Scientist: The target is SKP1-like protein 7 from Arabidopsis thaliana: MSTKKIMLKSSDGKMFEIEEETARQCQTIAHMIEAECTDNVIPVSNVTSEILEMVIEYCNKHHVDAANPCSDEDLKKWDKEFMEKDQYTIFHLMNAAYDLHIKSLLALAYQTVADMVNDNKWAFE

The starting antibody Fv is: VH: EVQLVQSGAEVKKPGSSVKVSCKASGYSETLYLIHWVRQAPGQGLEWIGEILLHFAFTKYNQKFKDRATLTVDKSTSTAYMELSSLRSEDTAVYYCARDDIEDDTSDFAVWGQGTLVTVSS VL: DIQMTQSPSSVSASVGDRVTITCKASQSVYNDLAWYQQKPGKSPKLLIYKASNLASGVPSRFSDSGSGTDFTLTISSLQPEDFATYFCQQEFTLPVTFGGGTKVEIK

Predicted starting complex, target first:
Amino acid sequence: MSTKKIMLKSSDGKMFEIEEETARQCQTIAHMIEAECTDNVIPVSNVTSEILEMVIEYCNKHHVDAANPCSDEDLKKWDKEFMEKDQYTIFHLMNAAYDLHIKSLLALAYQTVADMVNDNKWAFE
Amino acid sequence: EVQLVQSGAEVKKPGSSVKVSCKASGYSETLYLIHWVRQAPGQGLEWIGEILLHFAFTKYNQKFKDRATLTVDKSTSTAYMELSSLRSEDTAVYYCARDDIEDDTSDFAVWGQGTLVTVSS
Amino acid sequence: DIQMTQSPSSVSASVGDRVTITCKASQSVYNDLAWYQQKPGKSPKLLIYKASNLASGVPSRFSDSGSGTDFTLTISSLQPEDFATYFCQQEFTLPVTFGGGTKVEIK
Repeated sequence: MSTKKIMLKSSDGKMFEIEEETARQCQTIAHMIEAECTDNVIPVSNVTSEILEMVIEYCNKHHVDAANPCSDEDLKKWDKEFMEKDQYTIFHLMNAAYDLHIKSLLALAYQTVADMVNDNKWAFE
Repeated sequence: EVQLVQSGAEVKKPGSSVKVSCKASGYSETLYLIHWVRQAPGQGLEWIGEILLHFAFTKYNQKFKDRATLTVDKSTSTAYMELSSLRSEDTAVYYCARDDIEDDTSDFAVWGQGTLVTVSS
Repeated sequence: DIQMTQSPSSVSASVGDRVTITCKASQSVYNDLAWYQQKPGKSPKLLIYKASNLASGVPSRFSDSGSGTDFTLTISSLQPEDFATYFCQQEFTLPVTFGGGTKVEIK
């Protein structure tokens, strides 16, 4: 039960705590942990605190826990509700997912934009 | 199905630039990356960078960051790699490769035929 | 950068032989490892992705074992068409890096 924690620092300087095991499943963050950080603070310099909080929420939900696996259907429902955001927020989540090499979140954000276009909810105004 | 067709071979002088095109054909509405990889004669593979086709987001191998430029023309589904300040060491076959964004795909399933770039004095 | 070290650099084998090729990463890449086959004058062809999944159309004589840092490509019964150079690749972290290649020669 005791797990290591690391700190992520957003571009606007806010600090976020995440389980090391969860962070290691985010490929770019895992590399940062392995390469350098002796004080356990990992800068995420292209992502604002608002967007980073959402990224961490996504990663926490998608963390695989062998003792308590979440069903695929539960995850699909959660993802749909998680993506109930405005298009500005979706675009910035997509950019952050790309910067952080989180392909599953990138794919989810892209599908959400495609769905908005198909539903005529995407304004070209 | 999906194919990547690259522009033809080029011969260049040191100090000049080259721009290689990579046109995707076949239907696809999925999100994908185009990676650029080169292979010098008798050598292994070296990654140059990637571009996310629909949004033109890029990442570069630091080795090439100051000389390589990746761009995309979404209307023609064509990616471009430009390498400047060419040297004889840049003589290689340049490949583009497609990486579909899905949970289980972190690899290059579709490759272009390659473009030989020869840099000679 | 994650360094990918392949061995051997070349192997000579007869049709029907079992051939093994190893790939070692300088740090864990978990299961984000792919194998490619490249024949002379051709672009690489994906064989295995995510360390254990055969790409479409790849014969079952190809397999992978391992995870983390140590991976092995096995050709269980070498065929004449398997003459090629084989590369491992990681994309766990950028930059994407490839092993130096293993040339398989048929006697």

Colleague: All structures and binding outcomes here are computed rather than measured.

Scientist: Numbering sequentially along each chain, with HC for heavy, LC for light and target residues unprefixed, does HC H54P compromise binding?

Colleague: No, it is predicted to match the start, which remains the baseline. The histidine rests against Y110, whereas proline finds no lasting contact. New hydrogen bonds elsewhere, to K103 and E34, may compensate.

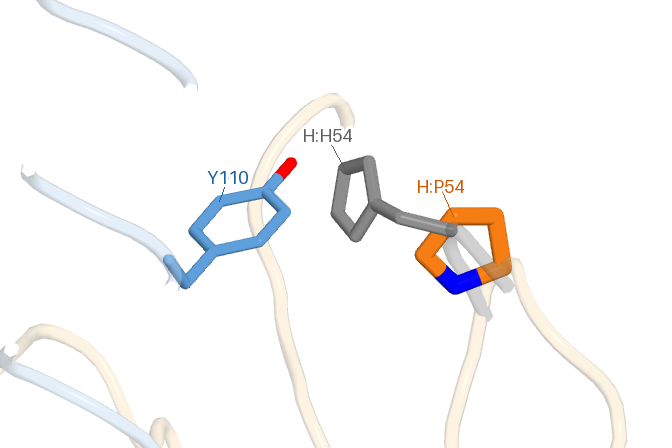
HC H54P beside Y110, with the old side chain gray, the new one orange and target residues blue. Throughout, dashed lines are the polar contacts of just the one model drawn; a bond that most other predictions lack is treated as absent in the text.

Scientist: Is binding stronger or weaker with HC F57W?

Colleague: Stronger, by prediction, so this becomes the baseline. Tryptophan keeps phenylalanine's contacts with F91, N95 and Y98, reaches M94 and adds a backbone hydrogen bond to Y98. HC F55 also picks up F91. The larger ring probably covers this mostly hydrophobic helical surface more fully.

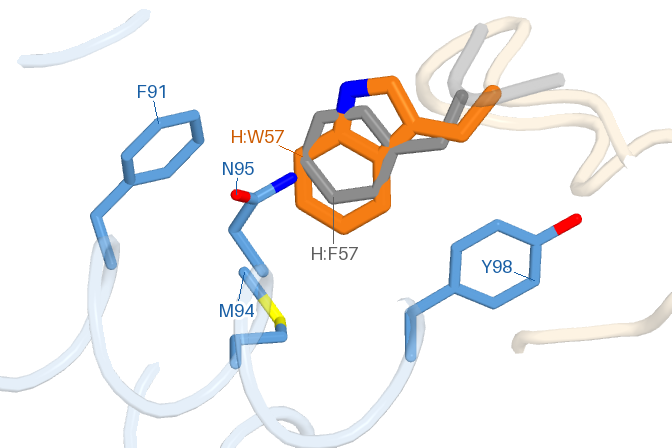
HC F57W with F91, M94, N95 and Y98.

Scientist: Would HC L31H, F55V and I101M together improve, impair or maintain binding?

Colleague: The prediction is that they impair it. Histidine trades L106 for a hydrogen bond to Q111, valine leaves F91, M94 and Y110 for V113 and V117, and methionine exchanges A107 for Y98 and Y110. The antibody shifts, losing two hydrogen bonds to Y98. Disturbed hydrophobic packing may be responsible, but no substitution can be singled out.

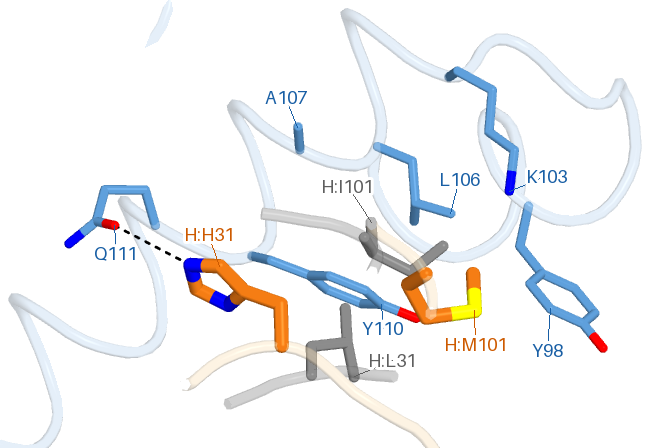
HC I101M and L31H with Y98, L106, A107, Y110 and Q111.

Scientist: How do you rate LC Y30D?

Colleague: Most likely neutral for predicted binding, so it isn't kept. Tyrosine only grazes E21 and R24, and aspartate holds no contact, suggesting the ring contributes little.

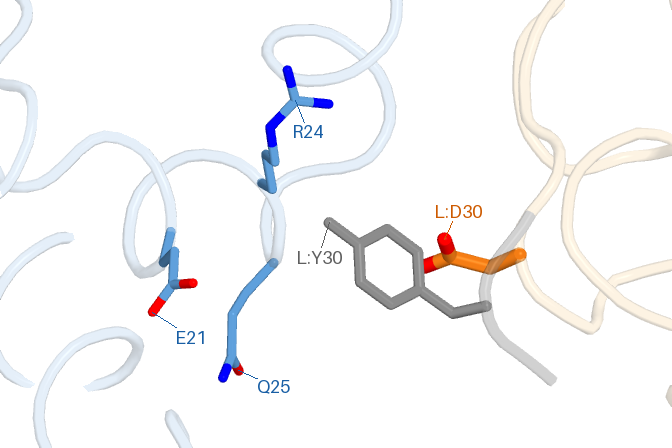
LC Y30D with E21, R24 and Q25.

Scientist: After HC E29Y, HC E50M and LC T93H, does the antibody bind more or less avidly?

Colleague: Apparently neither; computed binding is similar and the baseline stays. Tyrosine reaches A114, D115 and N118 from a previously idle position. Methionine still touches Y98 but lacks glutamate's hydrogen bond, and histidine loses threonine's contact with Q27. The antibody repositions, taking HC F55 off F91 and M94, so gains and losses may cancel.

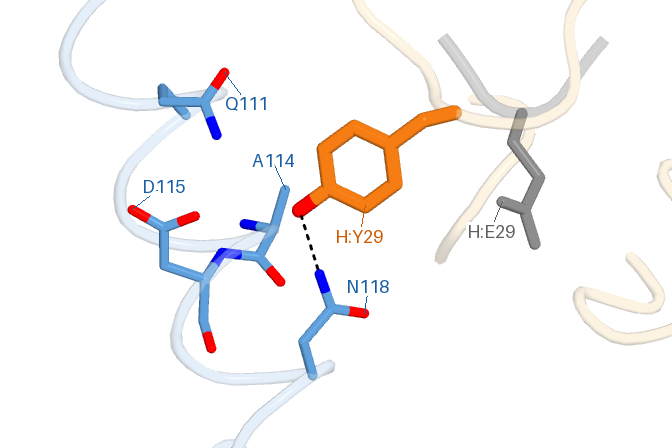
HC E29Y with Q111, A114, D115 and N118.

Scientist: What would you expect from HC L52I with LC Q27M and LC Y30D?

Colleague: Probably weaker predicted binding, so they are set aside. Isoleucine keeps leucine's contact with Y98, methionine keeps glutamine's with E34, and aspartate again sits free. HC E50 stops packing against Y98, but the contacts offer no clear explanation.

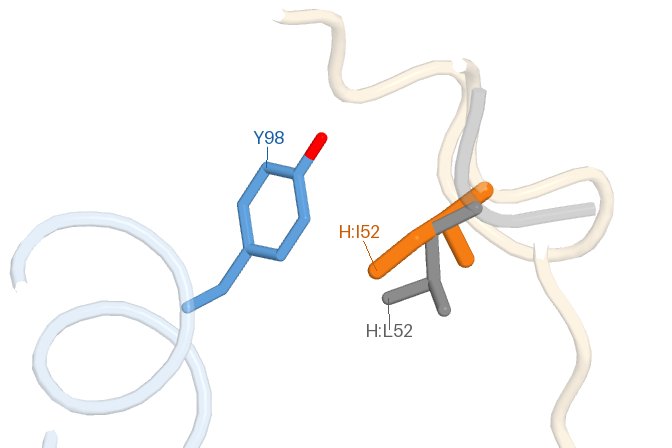
HC L52I beside Y98.

Scientist: Does combining HC F55Y, LC D32T and LC T93Y compromise binding?

Colleague: No, the prediction matches the baseline, which stands. In a shifted pose, HC Y55 retains F91 and M94 but loses Y110. LC T32 skims Q27 as aspartate does, while LC Y93 leaves Q27 to hydrogen-bond with R24 and lie against A30 and I33, perhaps offsetting that loss.

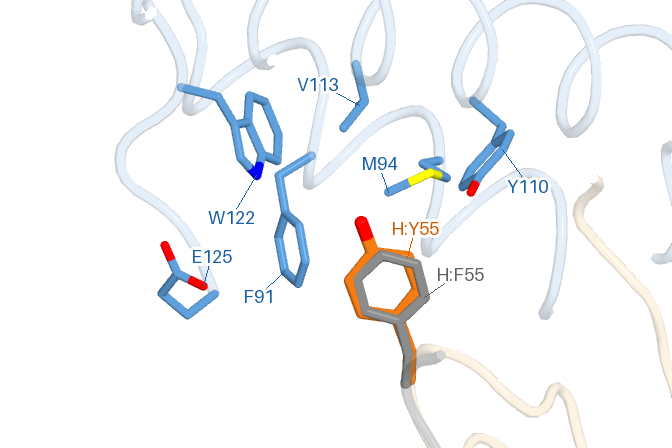
HC F55Y with target residues including F91, M94 and Y110.

Scientist: Stronger or weaker for the mutant carrying HC H54P, D99E and E102F?

Colleague: Stronger in the predictions, and all three enter the baseline. Proline now settles against Y110, which histidine only brushes. The longer HC E99 preserves the salt bridge to K103, and phenylalanine turns glutamate's glancing contacts into packing against Q111. Proline alone is neutral in the starting antibody, so the gain may come from its companions or the combination.

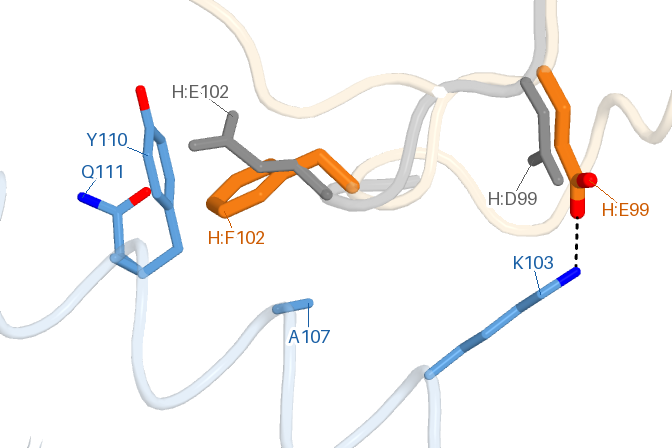
HC E102F and D99E with K103, A107, Y110 and Q111.

Scientist: Do HC D104L, HC T105E and LC E91D improve, impair or maintain binding?

Colleague: They likely maintain predicted binding, and aren't adopted. Neither HC position engages the target before or after. LC D91, though shorter, keeps the salt bridge to K103 and the backbone hydrogen bond to H101.

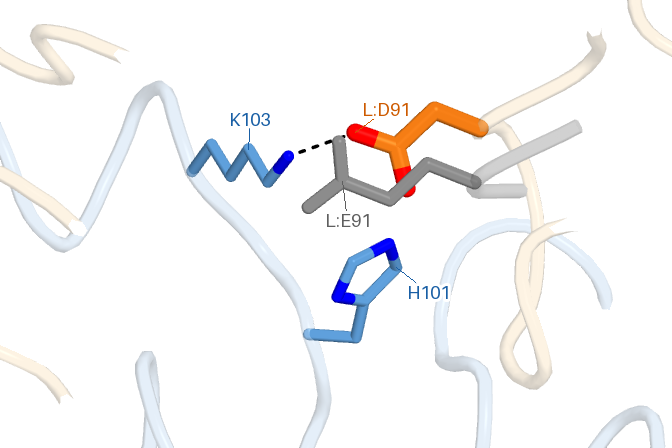
LC E91D with H101 and K103.

Scientist: Rate HC D104L by itself.

Colleague: Neutral, the predictions suggest, leaving the baseline unchanged. Neither aspartate nor leucine makes a lasting contact, which may be why removing the charge matters little.

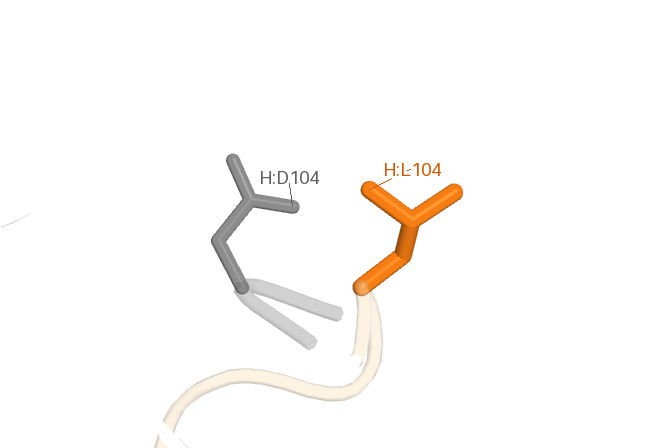
HC D104L, with no target residue near enough to draw.

Scientist: With HC D104L, HC D107A and LC E91D, is binding more or less avid?

Colleague: Modelled binding looks unchanged, so the baseline holds. Both HC positions stay clear of the target, and LC D91 again reproduces glutamate's bonds to H101 and K103. The two removed charges seem dispensable here.

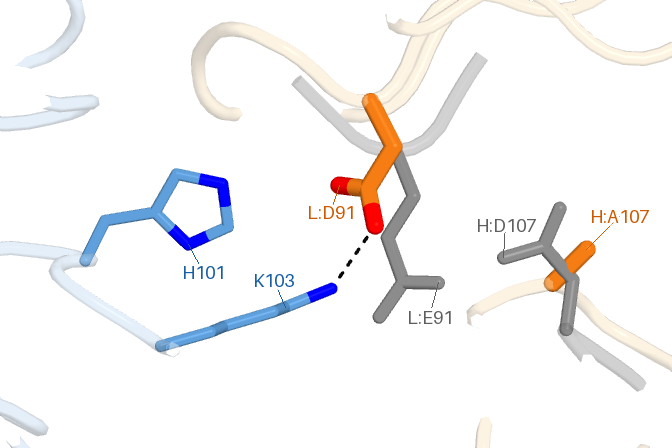
LC E91D and HC D107A with H101 and K103.

Scientist: What, if anything, should HC F55T, W57Q and K59N do to binding?

Colleague: They are expected to weaken it greatly, and are dropped. Threonine loses phenylalanine's contacts with F91, M94 and Y110. Glutamine keeps Y98 but gives up F91, M94 and N95, and asparagine also keeps Y98 but lacks lysine's hold on D99. These smaller polar side chains probably leave the hydrophobic patch uncovered, though their individual shares are unknown.

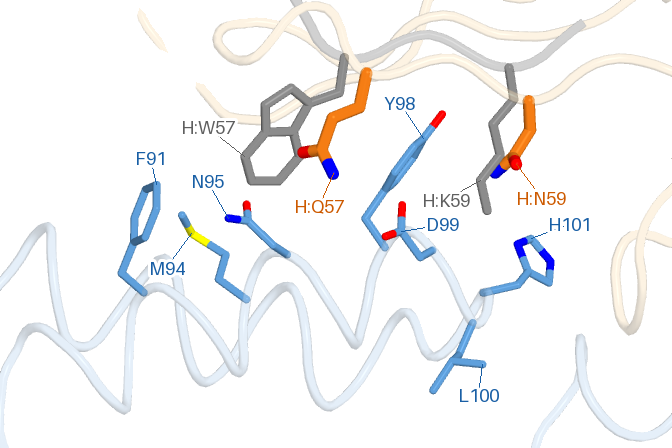
HC W57Q and K59N with F91, M94, N95, Y98 and D99.

Scientist: Do HC D104L, HC S106D and LC N31D compromise binding?

Colleague: No, they are a predicted improvement and become the baseline. HC D106 forms a salt bridge with K103 where serine has no stable contact, and HC L104 now lies against K103 and S104. LC position 31 stays off the target. Since leucine alone is neutral, the added charge pairing is a plausible cause, perhaps helping seat the leucine, but no mutant isolates it.

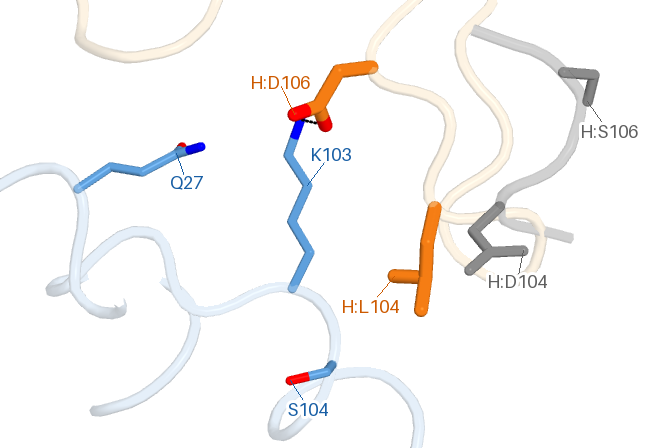
HC D104L and S106D with Q27, K103 and S104.

Scientist: Stronger or weaker with HC S28G, LC E91D and LC T93V?

Colleague: Weaker, as computed, so they aren't kept. HC position 28 is unengaged either way, aspartate retains H101 and K103, and valine adds Q27 to threonine's contact with H31. HC F55 slips off F91, but the contacts don't clearly account for the decline.

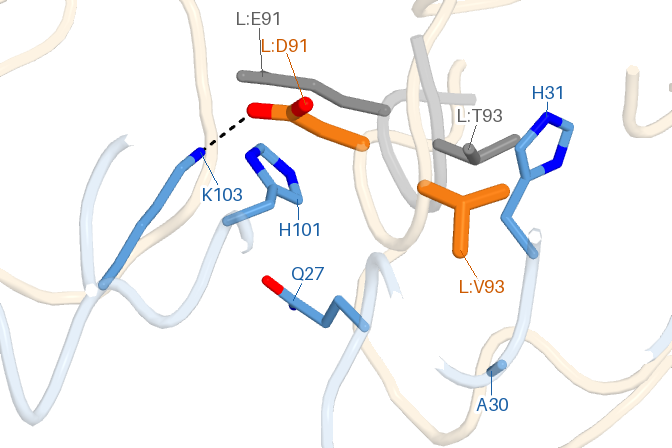
LC E91D and T93V with Q27, A30, H31, H101 and K103.

Scientist: Which design comes out best overall?

Colleague: The one carrying HC H54P, F57W, D99E, E102F, D104L and S106D, plus LC N31D. Its predicted binding is far better than the start's, with moderate confidence in the modelled interface. Its sequence is: VH: EVQLVQSGAEVKKPGSSVKVSCKASGYSETLYLIHWVRQAPGQGLEWIGEILLPFAWTKYNQKFKDRATLTVDKSTSTAYMELSSLRSEDTAVYYCAREDIFDLTDDFAVWGQGTLVTVSS VL: DIQMTQSPSSVSASVGDRVTITCKASQSVYDDLAWYQQKPGKSPKLLIYKASNLASGVPSRFSDSGSGTDFTLTISSLQPEDFATYFCQQEFTLPVTFGGGTKVEIK

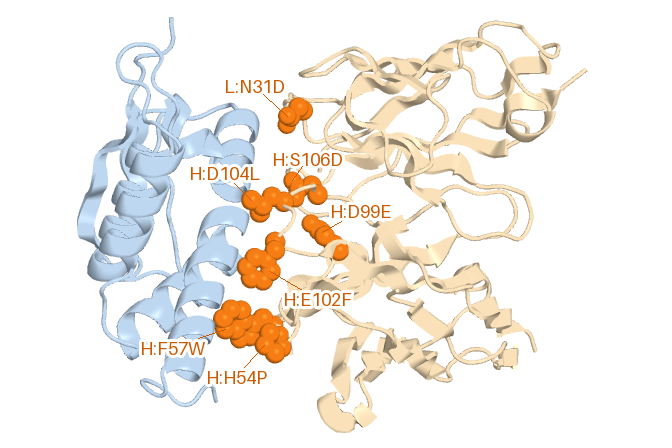
The final complex, with the target pale blue, the antibody pale orange and side chains that differ from the start as orange spheres.

Scientist: So what does this target want from a binder?

Colleague: The predictions favor large aromatics at HC 55 and 57 over F91 and M94, with HC W57, which also covers N95 and Y98, the only individually demonstrated gain. HC E50, L52 and K59 surround Y98, the lysine also holding D99. Nonpolar HC L31, P54, I101 and F102 cover the helix from L106 to Q111.

They also favor acids around K103, at HC 99, HC 106 and LC 91, with HC L104 packed alongside. Substitutions that stay off the target generally offer little, and extra contacts at the edge bring no net gain when central ones are lost. Above all, the predictions argue against combinations that replace the aromatics at HC 55 and 57 with smaller side chains.